# Designing a minibinder against HypA

The surface in question is a helix and a neighbouring β-strand on the hydrogenase maturation factor HypA from Calderihabitans maritimus. An 87-residue minibinder covers it with its first helix and part of its sheet. All structures and binding effects described here are computed predictions, with no experimental measurement behind them.

Target sequence: MHEMSLMMQIFDIINQTISDYKVKKVKRVTLKVGKMSNVMPDSLSFCFEVLSEGTKCEGAELVIQETPLTGRCLDCQKEFTSEGFPLACPNCGSRNTRMIGGTELAIESIEAE

Starting binder: QSLKDLFEKMAKEQGEILEVKESKTKDEDSETITFEADLAPLKDKNGNVVEGVRPKMSLKIEVLFLDKDKKKYRFFISLSYEKIPLN

Here is the predicted structure of the unmutated complex.
């Protein structure tokens, strides 16, 4: 359910993006999926297969790139990766940090002909 | 055309649209399409402007042509939401 709703939104973007060009077939769709996105990759792949049937995306490869949990220290301005919460700066030890990545679910690229 | 309609639909879900700008740049091997929407400032339950900012939503699509006949494509897509300070 959750993954299907998300994938439907992704397909709207794909279809409208390619419709302005003479695309006949989508070969590959690459998604960025954050480590902390609470989204199951296998569920996304299933939803993609279901929604792609009978469309220009049928048979296309879905590539899922996991993105790490990342933060920025507001005290020393360094960016860092983390294995989880809380986000503490590994450079200065500060907990005055902002999450800047790791919850994404977005299209990175589409390859088509 | 319909990509602009989709962008406007997404922007309307974020707030009241004040202005939408579309631009398109073409180079020999690429095209870039950008949509930007300025949205009404956020208001509290009393109708007062909150935080002194206005939202801006942007959609950028970069199309690379991978062959000389422009029959093979690679699209890069970037969607962003920013809060722009008033004044």
């Amino acid at each position: 359910m959750h993954e299907m709703s998300l994938m439907m939104q992704i397909f709207d973007i794909i279809n409208q993006t390619i419709s302005d060009y003479k695309v006949k077939k989508v070969k590959r769709v690459t998604l960025k999926v954050g480590k902390m996105s609470n989204v199951m990759p296998d569920s996304l792949s299933f939803c993609f297969e279901v929604l792609s049937e009978g469309t220009k995306c049928e048979g296309a490869e879905l590539v899922i790139q996991e993105t790490p949990l990342t933060g920025r220290c507001l005290d020393c301005q360094k960016e860092f990766t983390s294995e989880g919460f809380p986000l503490a700066c590994p450079n200065c030890g500060s907990r005055n940090t902002r999450m800047i990545g790791g919850t994404e679910l977005a299209i990175e690229s589409i390859e088509a002909e | 055309q319909s990509l602009k309609d989709l962008f406007e639909k997404m922007a309307k879900e974020q707030g009241e649209i004040l202005e939408v700008k579309e631009s398109k740049t073409k180079d020999e091997d690429s095209e870039t399409i950008t949509f930007e929407a300025d949205l009404a400032p956020l208001k509290d339950k009393n109708g007062n402007v909150v935080e002194g900012v206005r939202p801006k939503m942007s959609l950028k699509i970069e199309v690379l042509f991978l062959d000389k006949d422009k029959k093979k494509y690679r699209f890069f897509i970037s969607l962003s939401y920013e809060k722009i300070p008033l004044n």

Each round makes two edits to the parent sequence, the best design up to that point, and is judged against it.

## The fourth strand and its neighbours

Q: Round 1 makes K71G/Y73M, just before and within the binder's fourth strand. What happens?

A: Predicted binding is about the same, and the parent sequence stays. Binder Tyr73 lies against target Tyr21, Lys22, Val23, Ala112 and Glu113. Methionine keeps only the Val23 packing, along with the backbone hydrogen bond to Ala112. Position 71 hardly reaches the target as either lysine or glycine. The broad contact of the tyrosine ring therefore looks dispensable.

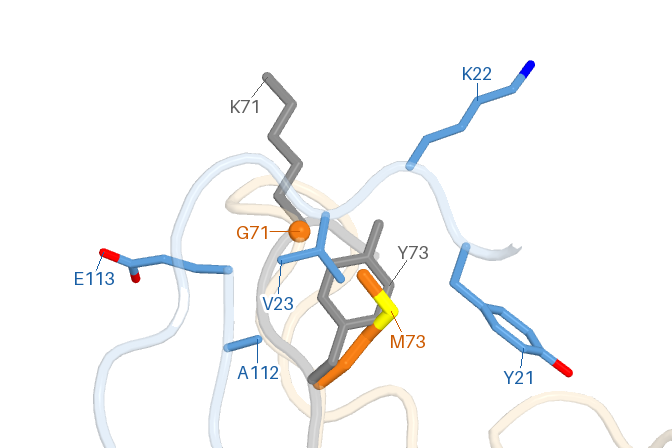
Close-up of Y73M/K71G near target Tyr21, Val23 and Ala112, with old side chains gray, new ones orange and target residues blue. The close-ups each come from a single predicted structure, whose polar contacts are dashed; the description keeps to bonds found in a majority of the models.

Q: How does K72R/Y73M fare in round 2?

A: It is expected neither to help nor to hurt, and is set aside. Arg72, like the lysine before it, only grazes target Ala112 and Glu113, forming no salt bridge. Met73 behaves as before. Binder Leu3 and Met10 gain packing on the target helix while Ile61, Phe75 and Ile77 lose some, perhaps an even trade.

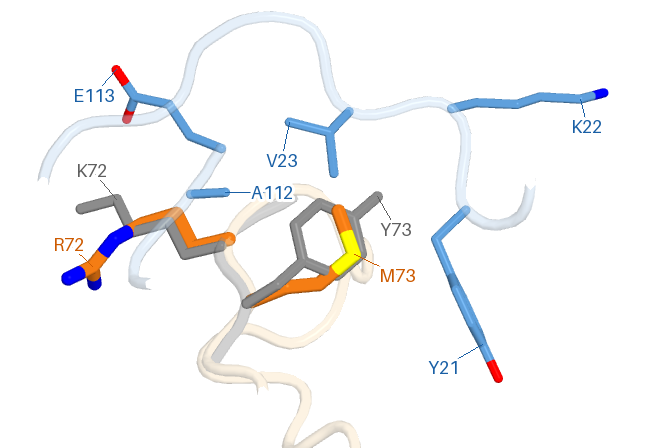
Y73M/K72R beside target Tyr21, Val23, Ala112 and Glu113.

Q: Round 3 introduces I33M/F75M, in the second and fourth strands. What is the effect?

A: The result is a large predicted loss, with no reliable binding pose. In the parent sequence, Ile33 just brushes target Tyr21. Phe75, by contrast, nestles among target Thr17, Ile18, Tyr21, Val23 and Ile110, and its backbone hydrogen-bonds to Ile110. Flexible methionine may fill this largely hydrophobic pocket less well than a flat ring, though I33M could contribute.

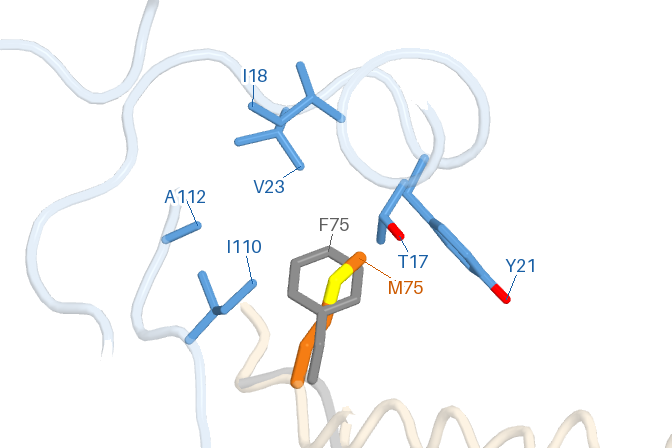
F75M among target Thr17, Ile18, Tyr21, Val23 and Ile110.

Q: What does round 4's L6V/F75M do?

A: It is predicted to impair binding severely, and no dependable complex emerges. Binder Leu6, on the first helix, normally rests on target Asp12, Ile13 and Gln16; valine is shorter and less suited to a helix. Two large losses now share F75M, which makes it the likelier cause, although it is never tested alone.

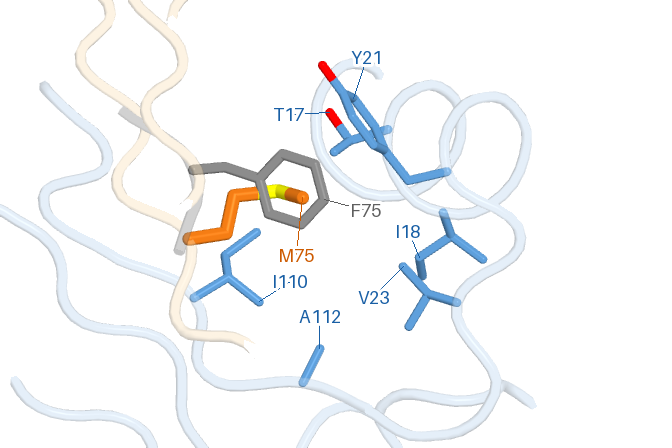
F75M with target Thr17, Tyr21, Val23, Ile110 and Ala112.

Q: Round 5 pairs a loop edit with a strand edit, V50I/Y73M. Does the prediction move?

A: Hardly, so the parent sequence stands. Position 50 has no lasting target contact with either side chain. Met73 here reaches target Tyr21 as well as Val23 and retains the backbone bond to Ala112. With three different partners, methionine appears to be an adequate substitute for tyrosine.

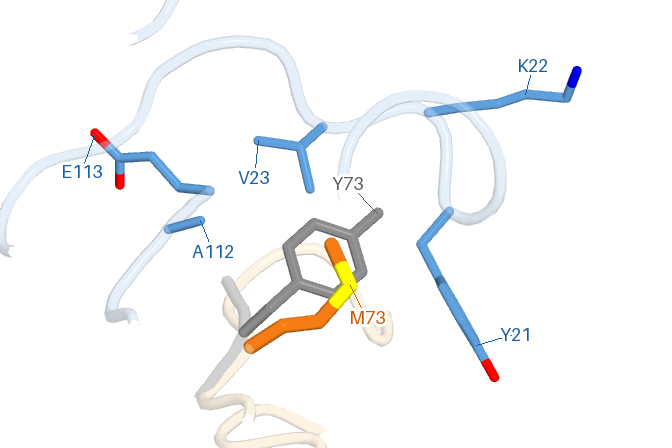
Y73M next to target Tyr21, Lys22, Val23 and Ala112.

Q: What follows from Y73V/F75Y in round 6?

A: A predicted loss follows, and the pair is dropped. Val73 only skims target Ala112, while Tyr75 keeps Tyr21 and Val23 but gives up Thr17, Ile18 and Ile110. Both positions lose their backbone bonds to the target strand, and binder Glu31 loses its hydrogen bond to Tyr21. The added hydroxyl may fit the pocket poorly, or valine may disturb the strand pairing; this round cannot separate the two.

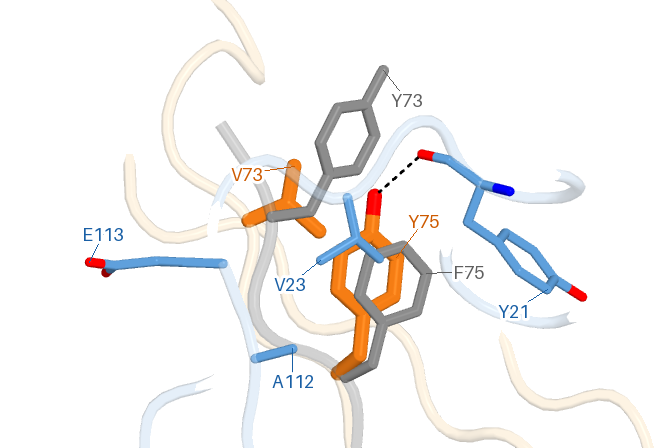
F75Y/Y73V near target Tyr21, Val23, Ala112 and Glu113, with the old binder laid onto the new pose.

Q: Round 7 changes adjacent residues with R74W/F75L. How does the design respond?

A: The edits are predicted to diminish binding sharply, leaving the pose uncertain. Binder Arg74 forms a salt bridge with target Glu111, which uncharged tryptophan cannot reproduce. Leucine keeps position 75 hydrophobic but is smaller than phenylalanine. Either change, or both, could account for the result.

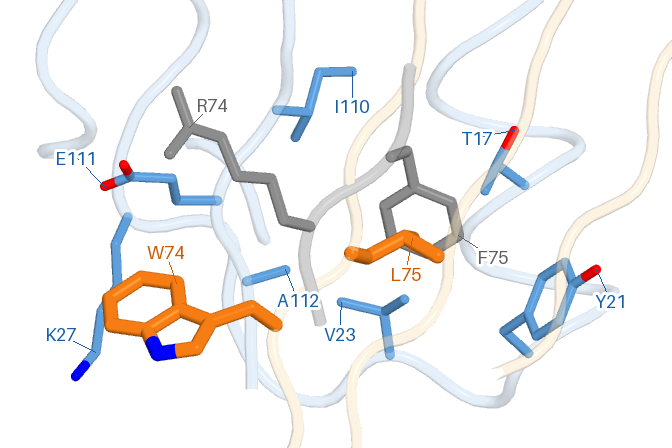
F75L/R74W with target Tyr21, Val23, Ile110 and Glu111.

## Along the target's helix and strand

Q: Round 8 tries L6E/V63M, in the first helix and third strand. What is predicted?

A: A large loss, with no trustworthy pose. Glutamate puts a negative charge where binder Leu6 meets hydrophobic Ile13 and acidic Asp12 of the target, plausibly a poor match for both. Binder Val63 sits against target Tyr21, where a longer methionine might also crowd the interface.

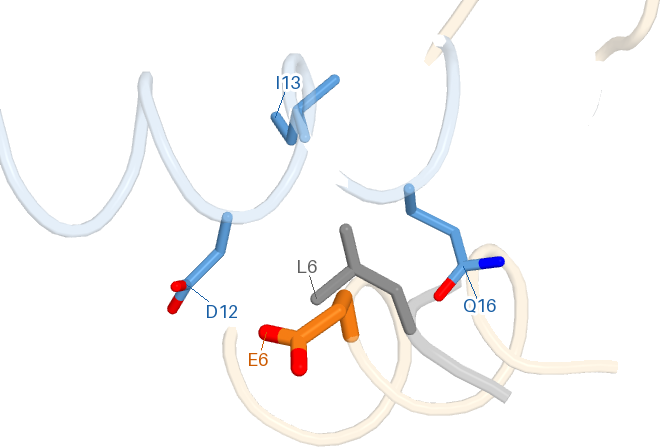
L6E facing target Asp12, Ile13 and Gln16.

Q: In round 9 the edits are E31D/R74H, in the second and fourth strands. What is their effect?

A: They are expected to hurt binding and are not kept. Binder Asp31 preserves the hydrogen bond to target Tyr21 and adds packing there. His74, shorter than arginine and mostly uncharged, touches Ser109 and no longer pairs with Glu111. The missing salt bridge is the likelier explanation, though binder Tyr73 also loses contact with target Lys22 and Glu113.

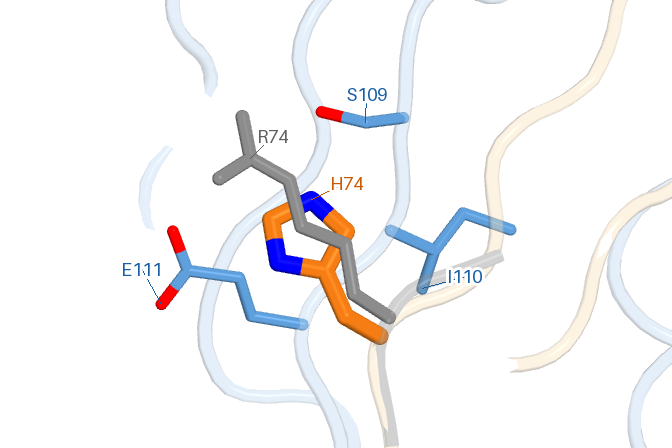
R74H opposite target Ser109, Ile110 and Glu111.

Q: What about Q1E/F65R, at the N-terminus and in the third strand, in round 10?

A: This is a predicted loss, so the parent sequence remains. Binder Glu1 picks up a backbone hydrogen bond to target Gln16, but Arg65 abandons the contact that Phe65 makes with Tyr21. Binder Tyr73 and Phe75 shed contacts too. A charged residue may unsettle this aromatic cluster more than the terminal bond can offset.

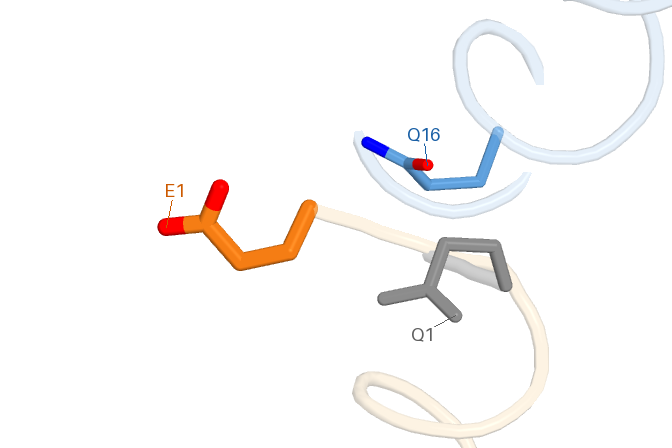
Q1E beside target Gln16, with the old binder laid onto the new pose.

Q: Round 11 makes K72L/Y73K. How does it compare?

A: Predicted binding is essentially level, and neither edit is adopted. Leu72 stays at the fringe of the target strand. Lys73 loses all of tyrosine's packing yet holds the backbone bond to target Ala112. Binder Glu31 and Phe65 let go of Tyr21, while Leu3 engages Asp20. Position 73 seems to contribute mainly through its backbone.

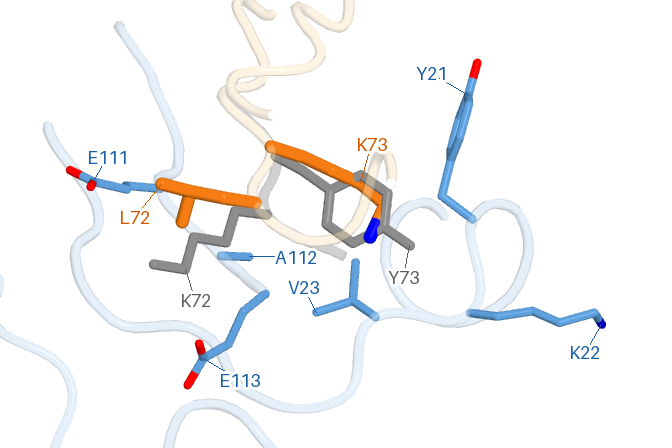
Y73K/K72L near target Tyr21, Val23, Glu111 and Ala112.

Q: What comes of L6G/F75V in round 12?

A: The pair is predicted to impair binding heavily, and the binder cannot be placed with confidence. Glycine removes the side chain that covers target Ile13 and tends to destabilize helices. Valine is probably too short to span the pocket between target Tyr21 and Ile110. Their separate costs are unknown.

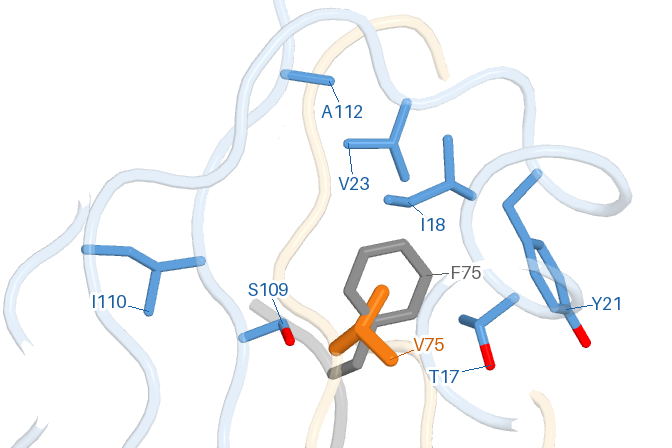
F75V among target Thr17, Tyr21, Val23 and Ile110.

## Around Asp12, Ile13 and the strand edge

Q: Round 13 brings K9R/F76D, in the first helix and fourth strand. What is the outcome?

A: It is a predicted gain, and this design becomes the parent sequence. Binder Lys9 has no stable contact, whereas Arg9 forms a salt bridge with target Asp12, perhaps helped by its longer reach. Asp76 gives up phenylalanine's packing on Ser109 and only brushes Glu108 and Ser109. The new bridge is a plausible source of the gain, but removing an aromatic ring from a polar patch could also matter.

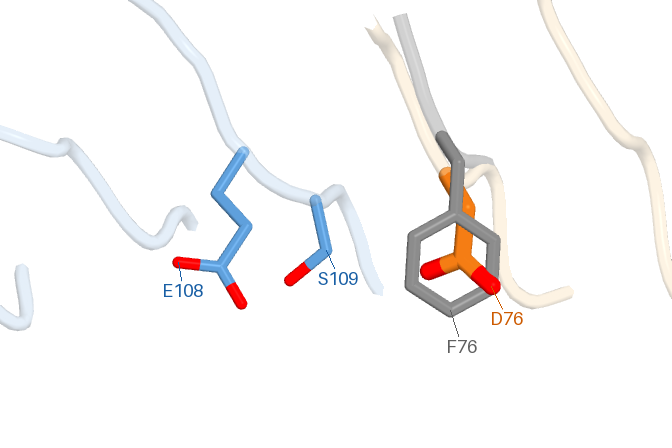
F76D beside target Glu108 and Ser109.

Q: With Arg9 and Asp76 carried forward, what does K72I/Y73V do in round 14?

A: It is expected to hurt binding greatly and is discarded. The pose shifts, and binder Ile72 takes over the packing on target Tyr21 and Val23. Val73 loses the backbone bond to Ala112, as in round 6. Methionine and lysine both preserve that bond, so β-branched valine may alter how the strands align, although it never appears without a second edit.

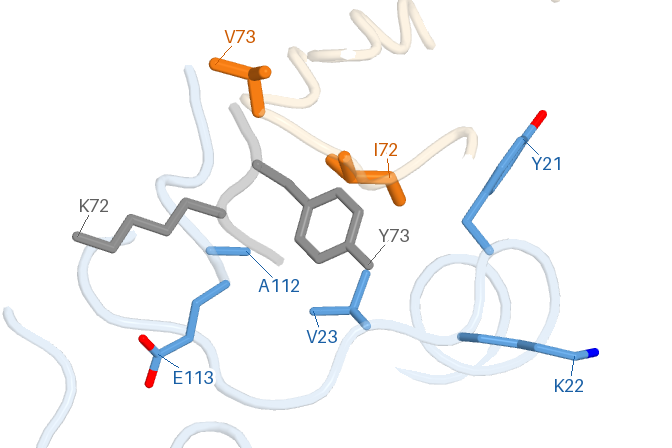
Y73V/K72I with target Tyr21, Lys22, Val23 and Ala112.

Q: Round 15 combines L59F/Y73M, in the third and fourth strands. How does it do?

A: The combination is predicted to boost binding and becomes the new parent sequence. Binder Leu59 makes no consistent contact, but the larger Phe59 reaches hydrophobic Ile13 on the target helix. Met73 keeps just the backbone bond to Ala112. Binder Leu3 gains packing and a backbone hydrogen bond with Asp20, while Phe65 leaves Tyr21. Since Y73M accompanies no change in three earlier rounds, L59F is the likelier contributor, though those rounds use a different parent sequence.

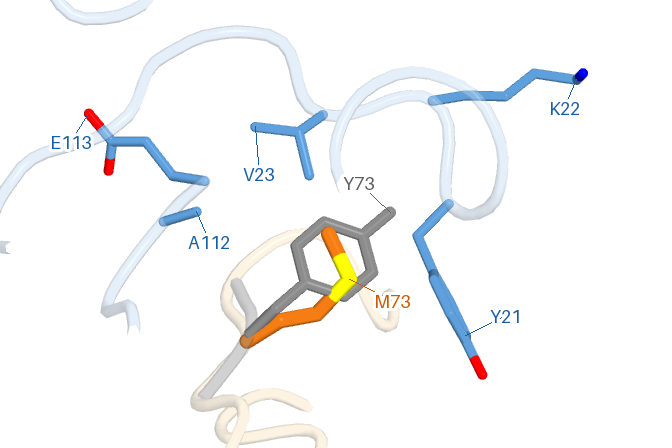
Y73M near target Tyr21, Val23, Ala112 and Glu113.

## The interface rim and the Tyr21 pocket

Q: Round 16 applies Q1F/R74S to this parent sequence. What results?

A: The edits are predicted to diminish binding and are left behind. Binder Phe1 settles on target Gln16, but Leu3 loses its hold on Asp20, and the short, neutral Ser74 cannot bridge to Glu111. All three replacements of Arg74 occur in designs with predicted losses, suggesting that its charge and length are useful.

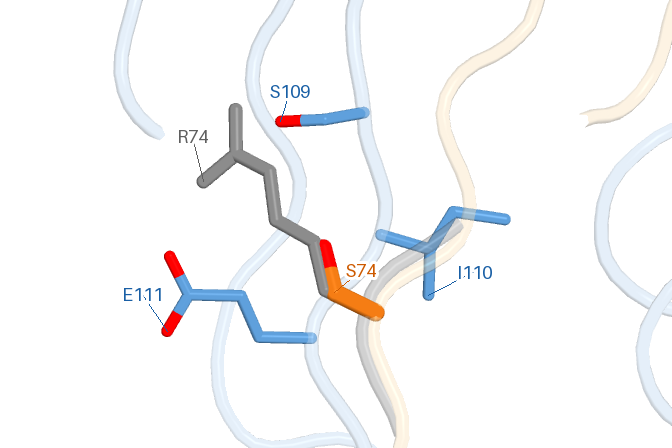
R74S across from target Ser109, Ile110 and Glu111.

Q: Round 17 edits two loop positions, E51P/K71G. What changes?

A: Predicted binding barely differs, so the parent sequence is retained. Position 51 makes no steady contact, and position 71 remains marginal. Binder Lys72 and Met73 gain packing on target Glu113 and Val23, respectively, while Phe59 slips off Ile13. That the loss carries no net cost cautions against crediting round 15 to this one contact.

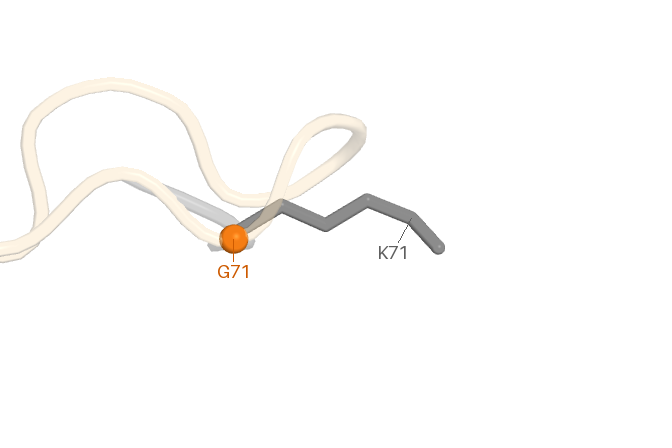
Close-up of K71G, with no target residue near enough to be drawn.

Q: What is the effect of I33M/F75L in round 18?

A: A large predicted loss rules the pair out. Binder Met33 scarcely reaches target Tyr21, just like isoleucine. Leu75 keeps Tyr21, Ile110 and the backbone bond but loses Thr17 and Val23. The salt bridge from binder Arg74 to Glu111 also disappears, as does Phe59's contact with Ile13. An underfilled pocket may loosen the surrounding interface.

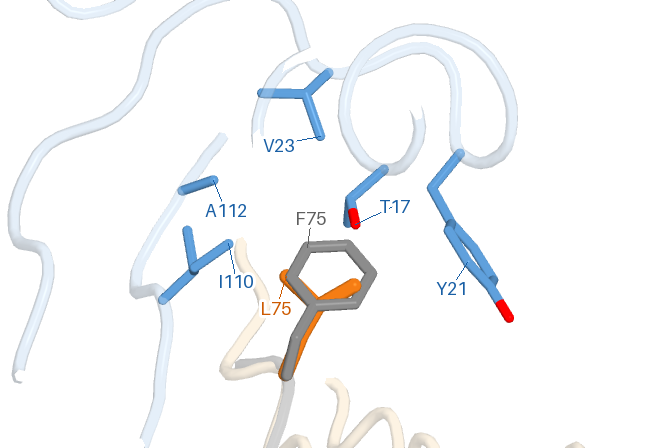
F75L among target Thr17, Tyr21, Val23 and Ile110.

Q: Round 19 tests K71E/F75Q. What does the prediction say?

A: The pair is expected to hurt binding badly, and no convincing pose is found. Glutamine offers a polar amide to the hydrophobic pocket that binder Phe75 fills. Glu71 also reverses a charge near target Glu113, but given that position's faint contact, F75Q is the stronger suspect.

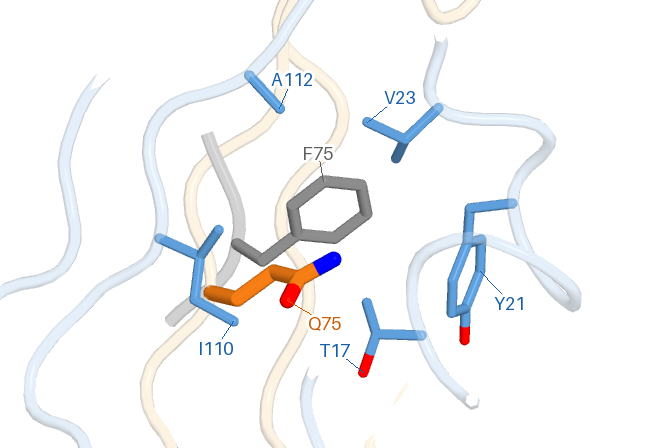
F75Q with target Thr17, Tyr21, Val23, Ile110 and Ala112.

## The whole interface

The best design is that of round 15, carrying K9R/L59F/Y73M/F76D. It is predicted to improve binding greatly over the start, and its interface is modelled with confidence.

Final binder: QSLKDLFERMAKEQGEILEVKESKTKDEDSETITFEADLAPLKDKNGNVVEGVRPKMSFKIEVLFLDKDKKKMRFDISLSYEKIPLN

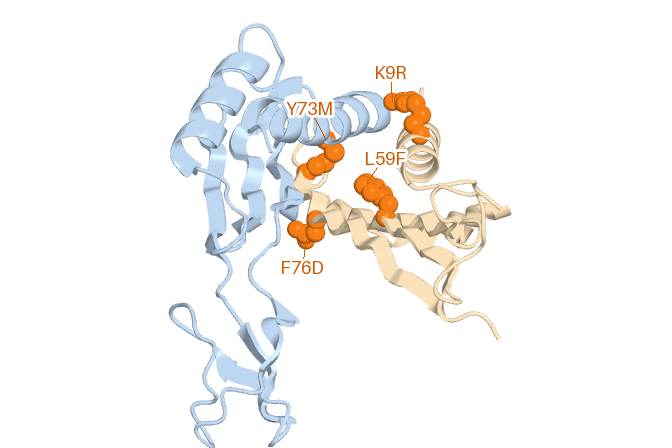
The whole final complex, with the target pale blue, the binder pale orange and side chains that differ from the start shown as orange spheres.

The predictions favor a binder that pairs with the target's strand while covering the adjacent helix. Phenylalanine at binder position 75 appears central, filling the pocket of target Thr17, Tyr21, Val23 and Ile110. Every design with a smaller or more polar residue there shows a predicted loss, although each carries another edit. Backbone bonds from binder positions 73, 75 and 77 to target Ala112, Ile110 and Glu108 align the strands. Position 73 accepts tyrosine, methionine or lysine, while valine is best avoided. Position 74 favors arginine opposite Glu111, and position 76 needs no aromatic ring.

Along the helix, the predictions favor hydrophobic binder residues Leu6, Phe59 and Ile77 around target Ile13, Leu3 against Gln16 and Asp20, and Glu31 and Val63 at Tyr21. Arginine at binder position 9 may help near Asp12, though its salt bridge is not among the final design's consistent contacts. Designs that shrink or charge Leu6, or put arginine at position 65, fare worse in the predictions, while binder loop positions 50, 51 and 71 appear to offer little to gain.